# Minibinder edits against a phage RNA 2'-phosphotransferase

The target was an RNA 2'-phosphotransferase from unclassified Caudoviricetes, possibly a single domain of the protein.

Target sequence: MKLYHATDFDNLGKILAEGLKPSAGVIYLAESYEKALAFLSLRNVDTIVVLELEVDIEKCTESFDHNEKMFCSLFHFDTCRAWTYDKTIEVDDIDFSKARKYDRK

Starting minibinder sequence: MISEREVRAIIIAALAAFAAMSRSYRRILRELAGADLESLKVFVERLIEKLEEEIESADYSNRLGRLYHVLKLILEELEEVLRRSA

Computed backbone of the complex, before any changes:
Amino acid sequence: MKLYHATDFDNLGKILAEGLKPSAGVIYLAESYEKALAFLSLRNVDTIVVLELEVDIEKCTESFDHNEKMFCSLFHFDTCRAWTYDKTIEVDDIDFSKARKYDRK
Amino acid sequence: MISEREVRAIIIAALAAFAAMSRSYRRILRELAGADLESLKVFVERLIEKLEEEIESADYSNRLGRLYHVLKLILEELEEVLRRSA
């Protein structure tokens, strides 16, 4: 299943070398580029990259840590579901050809 | 804004994934040392061109493909930073 992860652009080299590693135990995954971007947009990150990942949804846990109604209202989404994954996502499961860069300024 | 140090670190980290595959790695590190943003841009442009030639004329590995796409993103950022600085 294709899911999306937004991260600081500065992490790209490390991700290319080591894969996408959990931070504080998990990786947060979103339904789309825009929803991944929205989750990170509340943090002070100047340049964001959103990665498209191939993950086994059966190995993920749906997250209810966020206020879904607030995100849907603020960003005008119908849904804003999230999942966590507790292992490294290897580079073979990251499609760098579909990565998107976003400048916040 | 992203700095010369940050761009150099990203390029070095991206190239480190290929250290076992490249005998030119140490020469590349020397070329990147002390380079300004314009020199880093020229270096990235040349590397992208070389990778594009390999796509057209030889077997293209998944590792080189990933490096190519990351370099394209780095080039986009370098162009934006240099444009803002002009």

All structures and binding outcomes described here were computed, and none came from an assay.

## The target's F9 region and the binder's N-terminus

E77F yielded a binder that was predicted to grip the target less firmly than its parent, the starting design. In helix 4 of the binder, E77 had rested against target F9 and K101 and formed a salt bridge with K101, despite lying near the like-charged D103. With phenylalanine there, the complex could not be modelled with confidence. The salt bridge was probably worth more than an aromatic neighbour for F9, although the ring's bulk may also have interfered. The edit was discarded.

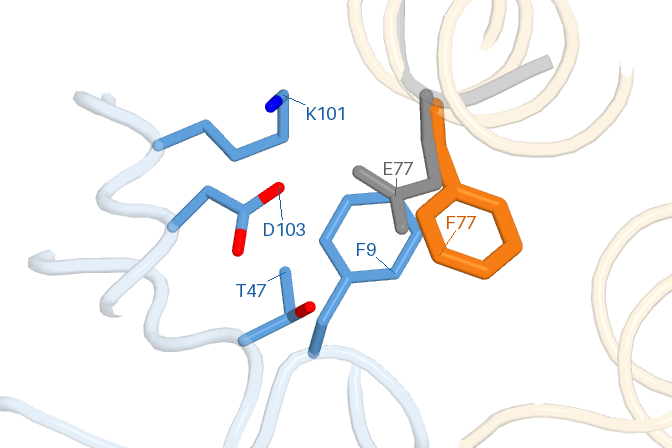
E77F near target F9, T47, K101 and D103, with the old side chain in gray, the new one in orange and target residues in blue. These views use one predicted model apiece and draw its polar contacts as dashes; the discussion ignores those that don't recur across predictions.

Incorporating I2L+E4F boosted predicted affinity. In the binder's N-terminal loop, I2 had contacted target F9, whereas L2 reached both F9 and T47. Binder I74 also came into contact with F9. Position 4, in helix 1, had no lasting contact with the target as either residue. A closer nonpolar fit around F9 was a plausible explanation, but neither edit was tested alone. This mutant became the parent.

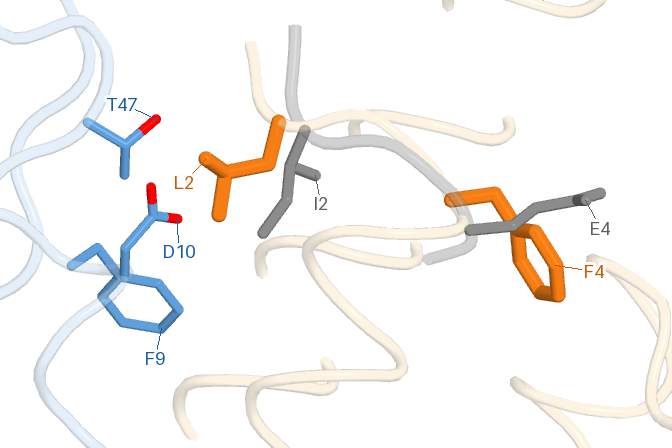
I2L+E4F, shown with target F9, D10 and T47.

Checked in silico, M1R looked like a downgrade. The binder's first residue had only grazed target D46, T47 and D103, and as arginine it made a backbone hydrogen bond to D46. A positive side chain might have seemed well suited to these aspartates, but no salt bridge appeared. The contacts did not explain the decline, and M1 was retained.

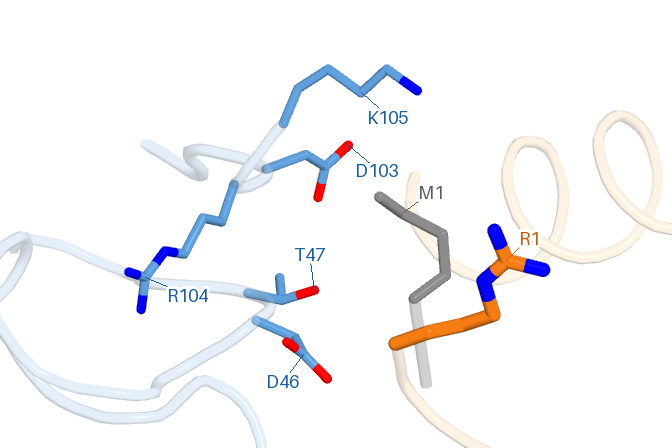
M1R beside target D46, T47, D103, R104 and K105.

## The binding faces of helices 1 and 4

For this binder, A13D helped predicted binding. A13, in helix 1, had lain against target G13, and the aspartate kept that contact while extending to K14. Glycine has no side chain and leaves room for a larger neighbour, and a carboxylate near a lysine may have been electrostatically favourable, although no salt bridge was seen. Because it was made alone, this edit could be credited with the gain, and it was carried forward.

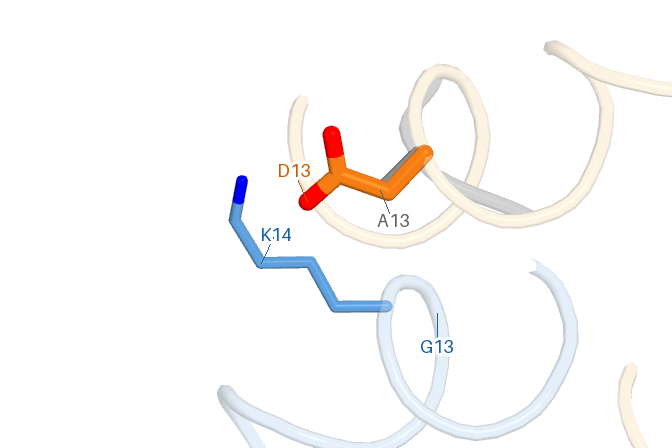
A13D next to target G13 and K14.

Once H69T+I74T was in the sequence, computed affinity was far lower. Both positions lay in binder helix 4. H69 had spanned target F96 and S97, but T69 reached only F96, and the contact of I74 with target F9 dwindled to a light touch with threonine. Binder L73 also lost target L12. A new salt bridge between binder E76 and target K101, and the departure of binder E80 from target D103, did not compensate. The smaller threonines probably covered the target's hydrophobic residues less well, though their separate effects were unknown. Neither was kept.

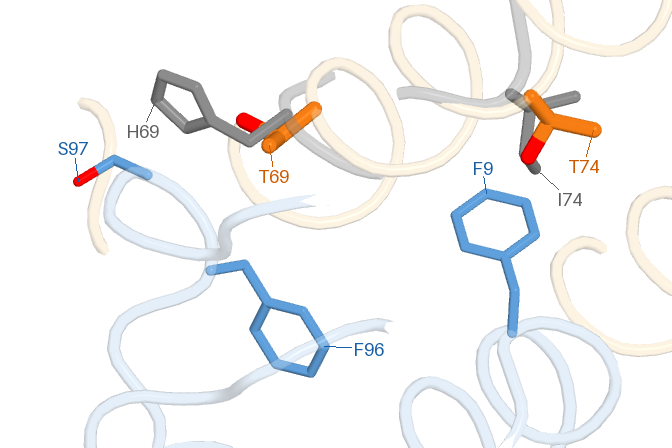
H69T+I74T, shown with target F9, F96 and S97.

The A17P+E80K substitutions enhanced predicted affinity for the target. In the parent, binder A17 in helix 1 had no stable contact, whereas the proline sat against the target's own A17. In helix 4, E80 had been close to the like-charged target D103, and K80 turned that repulsion into a salt bridge, at the price of lying near target K101. Binder L73 and E76 both gained contact with K101, E76 through a salt bridge. Better charge matching and the added nonpolar contact could each have contributed, and the pair entered the parent together.

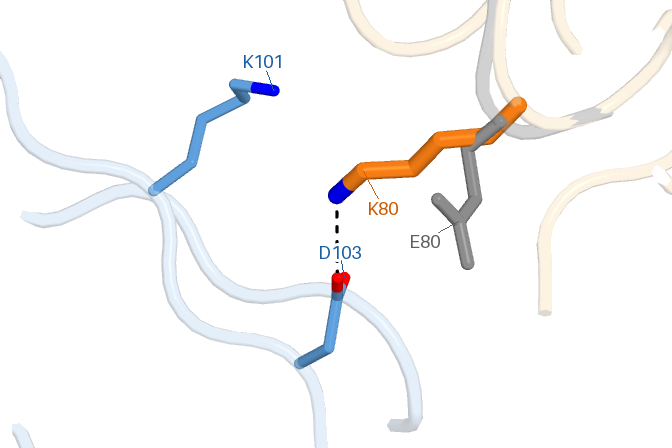
E80K near target K101 and D103.

## The target's V91–F96 patch and the surface around F9

L2F+R66Y gave a binder that was expected to hold the target less firmly than the parent did. F2 kept the leucine's contacts with target F9 and T47 and added D10. In helix 4, R66 had lain across target V91 and F96 and formed a salt bridge with D92. Y66 preserved the nonpolar contacts but exchanged the salt bridge for a hydrogen bond to the backbone of target I94. Binder R63 took over the pairing with D92 and also met V91, while binder H69 lost F96 and binder E6 moved away from target D10. The two rings may have disturbed the seating of the binder, but the loss could not be assigned to either. Both edits were dropped.

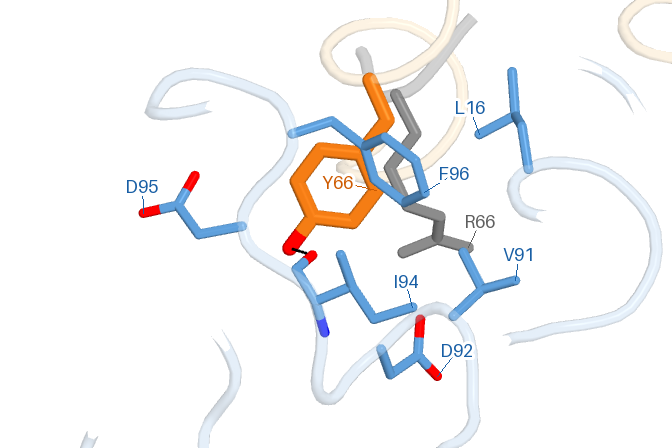
R66Y among target L16, V91, D92, I94, D95 and F96.

Introducing M1F+I74Q sharply reduced predicted affinity. In this parent, M1 made a backbone hydrogen bond to target D46, and I74 leaned on target F9. The mutant had no reliable modelled placement, so its contacts could not be read. As with threonine earlier, a polar residue at position 74 accompanied a large loss, suggesting that F9 needed a hydrophobic partner there. A contribution from F1 could not be excluded, and the parent was unchanged.

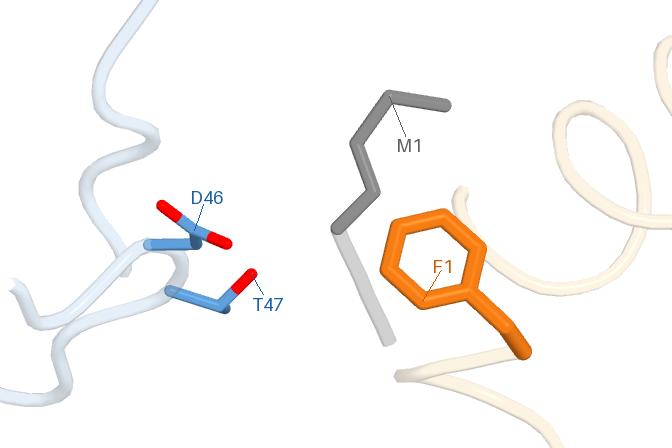
M1F near target D46 and T47, with the mutant laid onto the parent's pose.

In silico, V70P+K80M looked like a wash. V70, in helix 4, had contacted target L12, L16 and F96, and the proline kept L16 and F96 but lost L12. M80 only brushed target K101 and D103, giving up both the lysine's salt bridge and its unfavourable proximity to K101. Elsewhere, binder A14 met target L16, and binder H69 contacted target A99 and hydrogen-bonded to its backbone. These gains may have offset the losses, including any strain from a proline within a helix. The K80 salt bridge thus appeared dispensable in this setting, but the edits were not adopted.

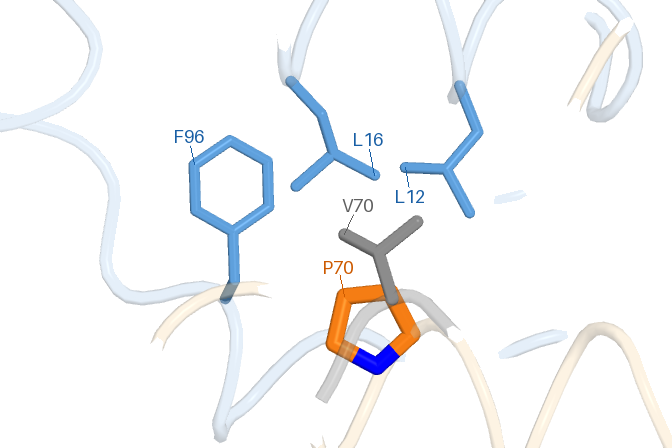
V70P facing target L12, L16 and F96.

For this binder, A16S was neutral for predicted binding. Binder A16, in helix 1, had no persistent contact with the target, and the serine made only a glancing one with target A17. A hydroxyl at the margin of the interface, with no hydrogen bond to the target, apparently offered little. The parent kept its alanine.

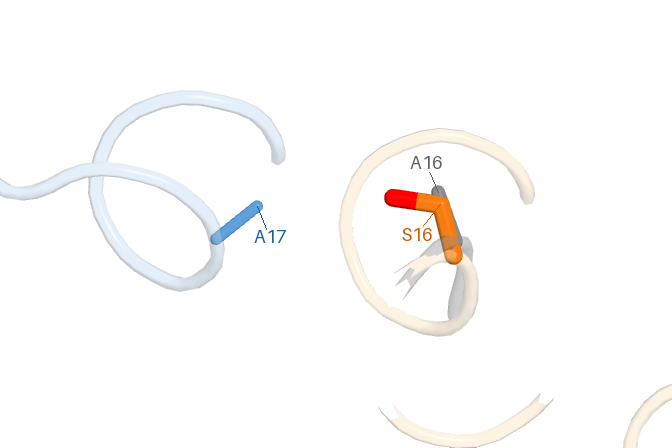
A16S close to target A17.

With R66E in the sequence, predicted affinity was much lower. The arginine had covered target V91 and F96 while pairing with D92, and the glutamate mutant could not be placed on the target with confidence. The charge reversal would have set a carboxylate near D92, replacing attraction with repulsion, and the shorter side chain offered less surface to the hydrophobic pair. This single edit did not distinguish those effects. R66 was retained.

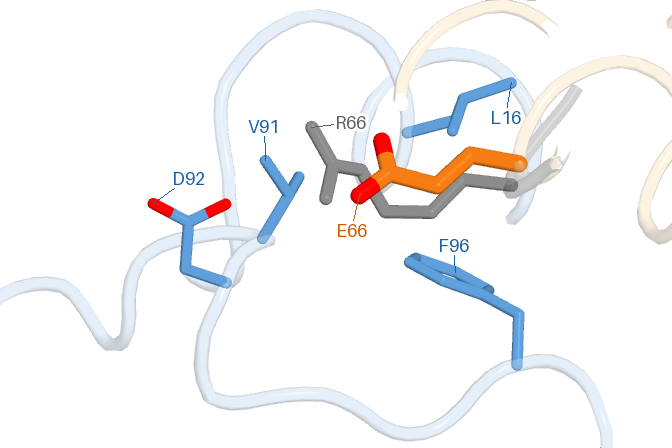
R66E near target L16, V91, D92 and F96, with the mutant laid onto the parent's pose.

## The interface rim and the binder's other surfaces

The M1S+E6T substitutions raised computed affinity for the target. S1 no longer made the backbone hydrogen bond to target D46 and touched that residue only lightly. In helix 1, E6 had been close to the like-charged target D10, whereas the uncharged T6 just skimmed it. Relief of that repulsion was a reasonable explanation, although the serine might also have helped. The hydrogen bond at position 1 was apparently not required. Both edits were carried forward.

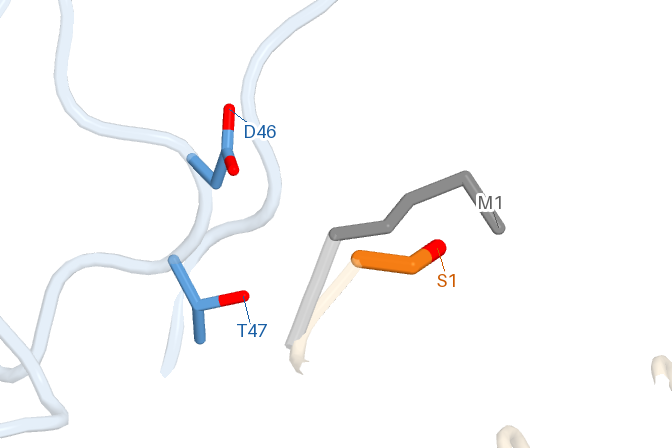
M1S beside target D46 and T47.

F43E produced a binder that was predicted to grip the target more firmly than the parent. Position 43 lay in helix 3 and had no sustained contact with the target before or after the edit, so the contacts offered no explanation. An indirect effect on the binder's fold or overall charge was possible. The mutant became the new parent.

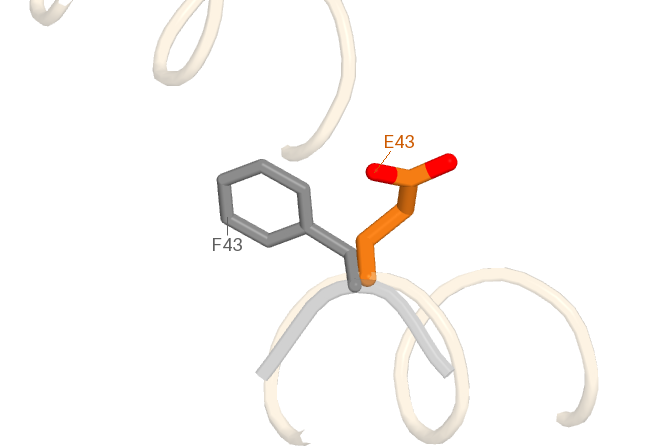
F43E, with no target residue near enough to be drawn.

Incorporating E53R+N62S left predicted affinity essentially unaltered. Position 53 in helix 3 and position 62 in helix 4 made no regular contact with the target in either design. The result was consistent with tolerance of polar exchanges at these sites, even with a charge reversal. Neither edit was kept.

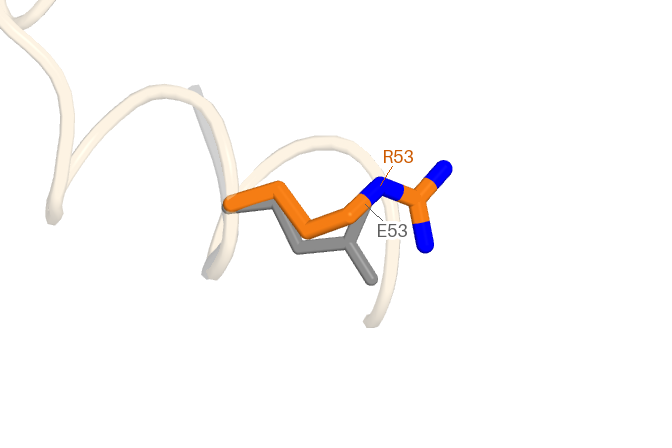
E53R, with no target residue within drawing range.

## Contacts with target F96 and the F9–G13 helix

Assessed in silico, S24E+R66N looked about even with the parent. Position 24, in helix 2, did not engage the target as either residue. N66 still met target F96 but lost V91 and the salt bridge with D92. Unless E24 compensated from a distance, that salt bridge was not essential. The large loss with glutamate at position 66 was therefore more plausibly due to its negative charge than to the absence of arginine. The parent was retained.

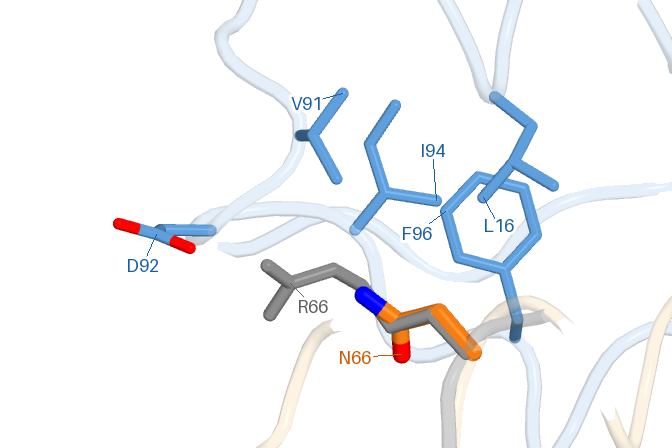
R66N among target L16, V91, D92, I94 and F96.

For this binder, I10S+H69T severely hindered predicted binding. I10, in helix 1, had nestled against target F9 and D10, and the serine gave up those contacts for a hydrogen bond to the backbone of target G13. T69 this time kept the histidine's contacts with target F96 and S97. The contacts pointed toward lost hydrophobic cover on F9, but H69T had now appeared in two much poorer mutants and could not be cleared. Both edits were rejected.

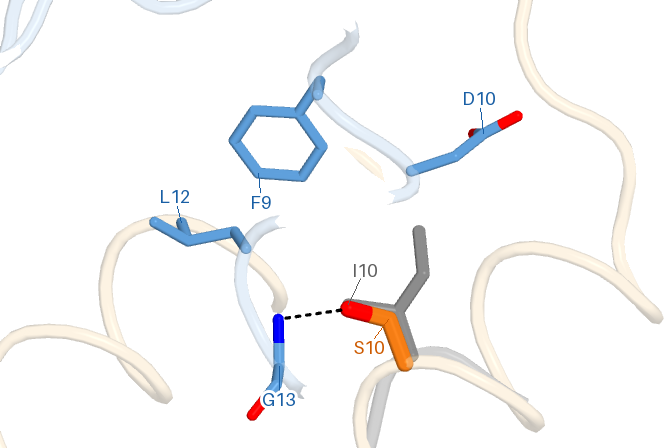
I10S near target F9, D10, L12 and G13.

## The resulting interface

The best design was the F43E mutant, which carried M1S, I2L, E4F, E6T, A13D, A17P, F43E and E80K. It was predicted to bind far better than the starting design, and its interface was modelled with confidence.

Final minibinder sequence: SLSFRTVRAIIIDALAPFAAMSRSYRRILRELAGADLESLKVEVERLIEKLEEEIESADYSNRLGRLYHVLKLILEELEKVLRRSA

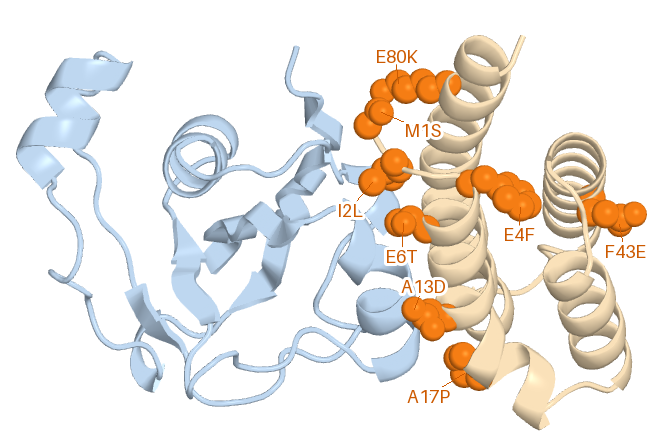
The final complex, with the target in pale blue, the binder in pale orange and side chains that differ from the start as orange spheres.

The predictions favoured a hydrophobic centre supplied by binder helices 1 and 4 and the N-terminal loop. Binder L2, I10, L73 and I74 surrounded target F9. Binder V70 met target L12, L16 and F96, with L67 adding cover on L16 and H69 on F96 and S97. At the edge, proline at binder position 17 met target A17.

Around that centre, the predictions favoured matched charges. Binder E76 and E77 paired with target K101, and D13 suited the G13–K14 surface. Target D10 and D103 appeared to prefer neighbours that were not acidic, such as binder T6 and K80. Beside target D92, binder position 66 accepted arginine or, in a paired edit, neutral asparagine.

The clearest edits to avoid, by predicted binding, were glutamate at binder position 66, phenylalanine at 77 and arginine at 1. Polar replacements for I10 or I74, and threonine for H69, were also disfavoured, although these were tested only in combination with other edits.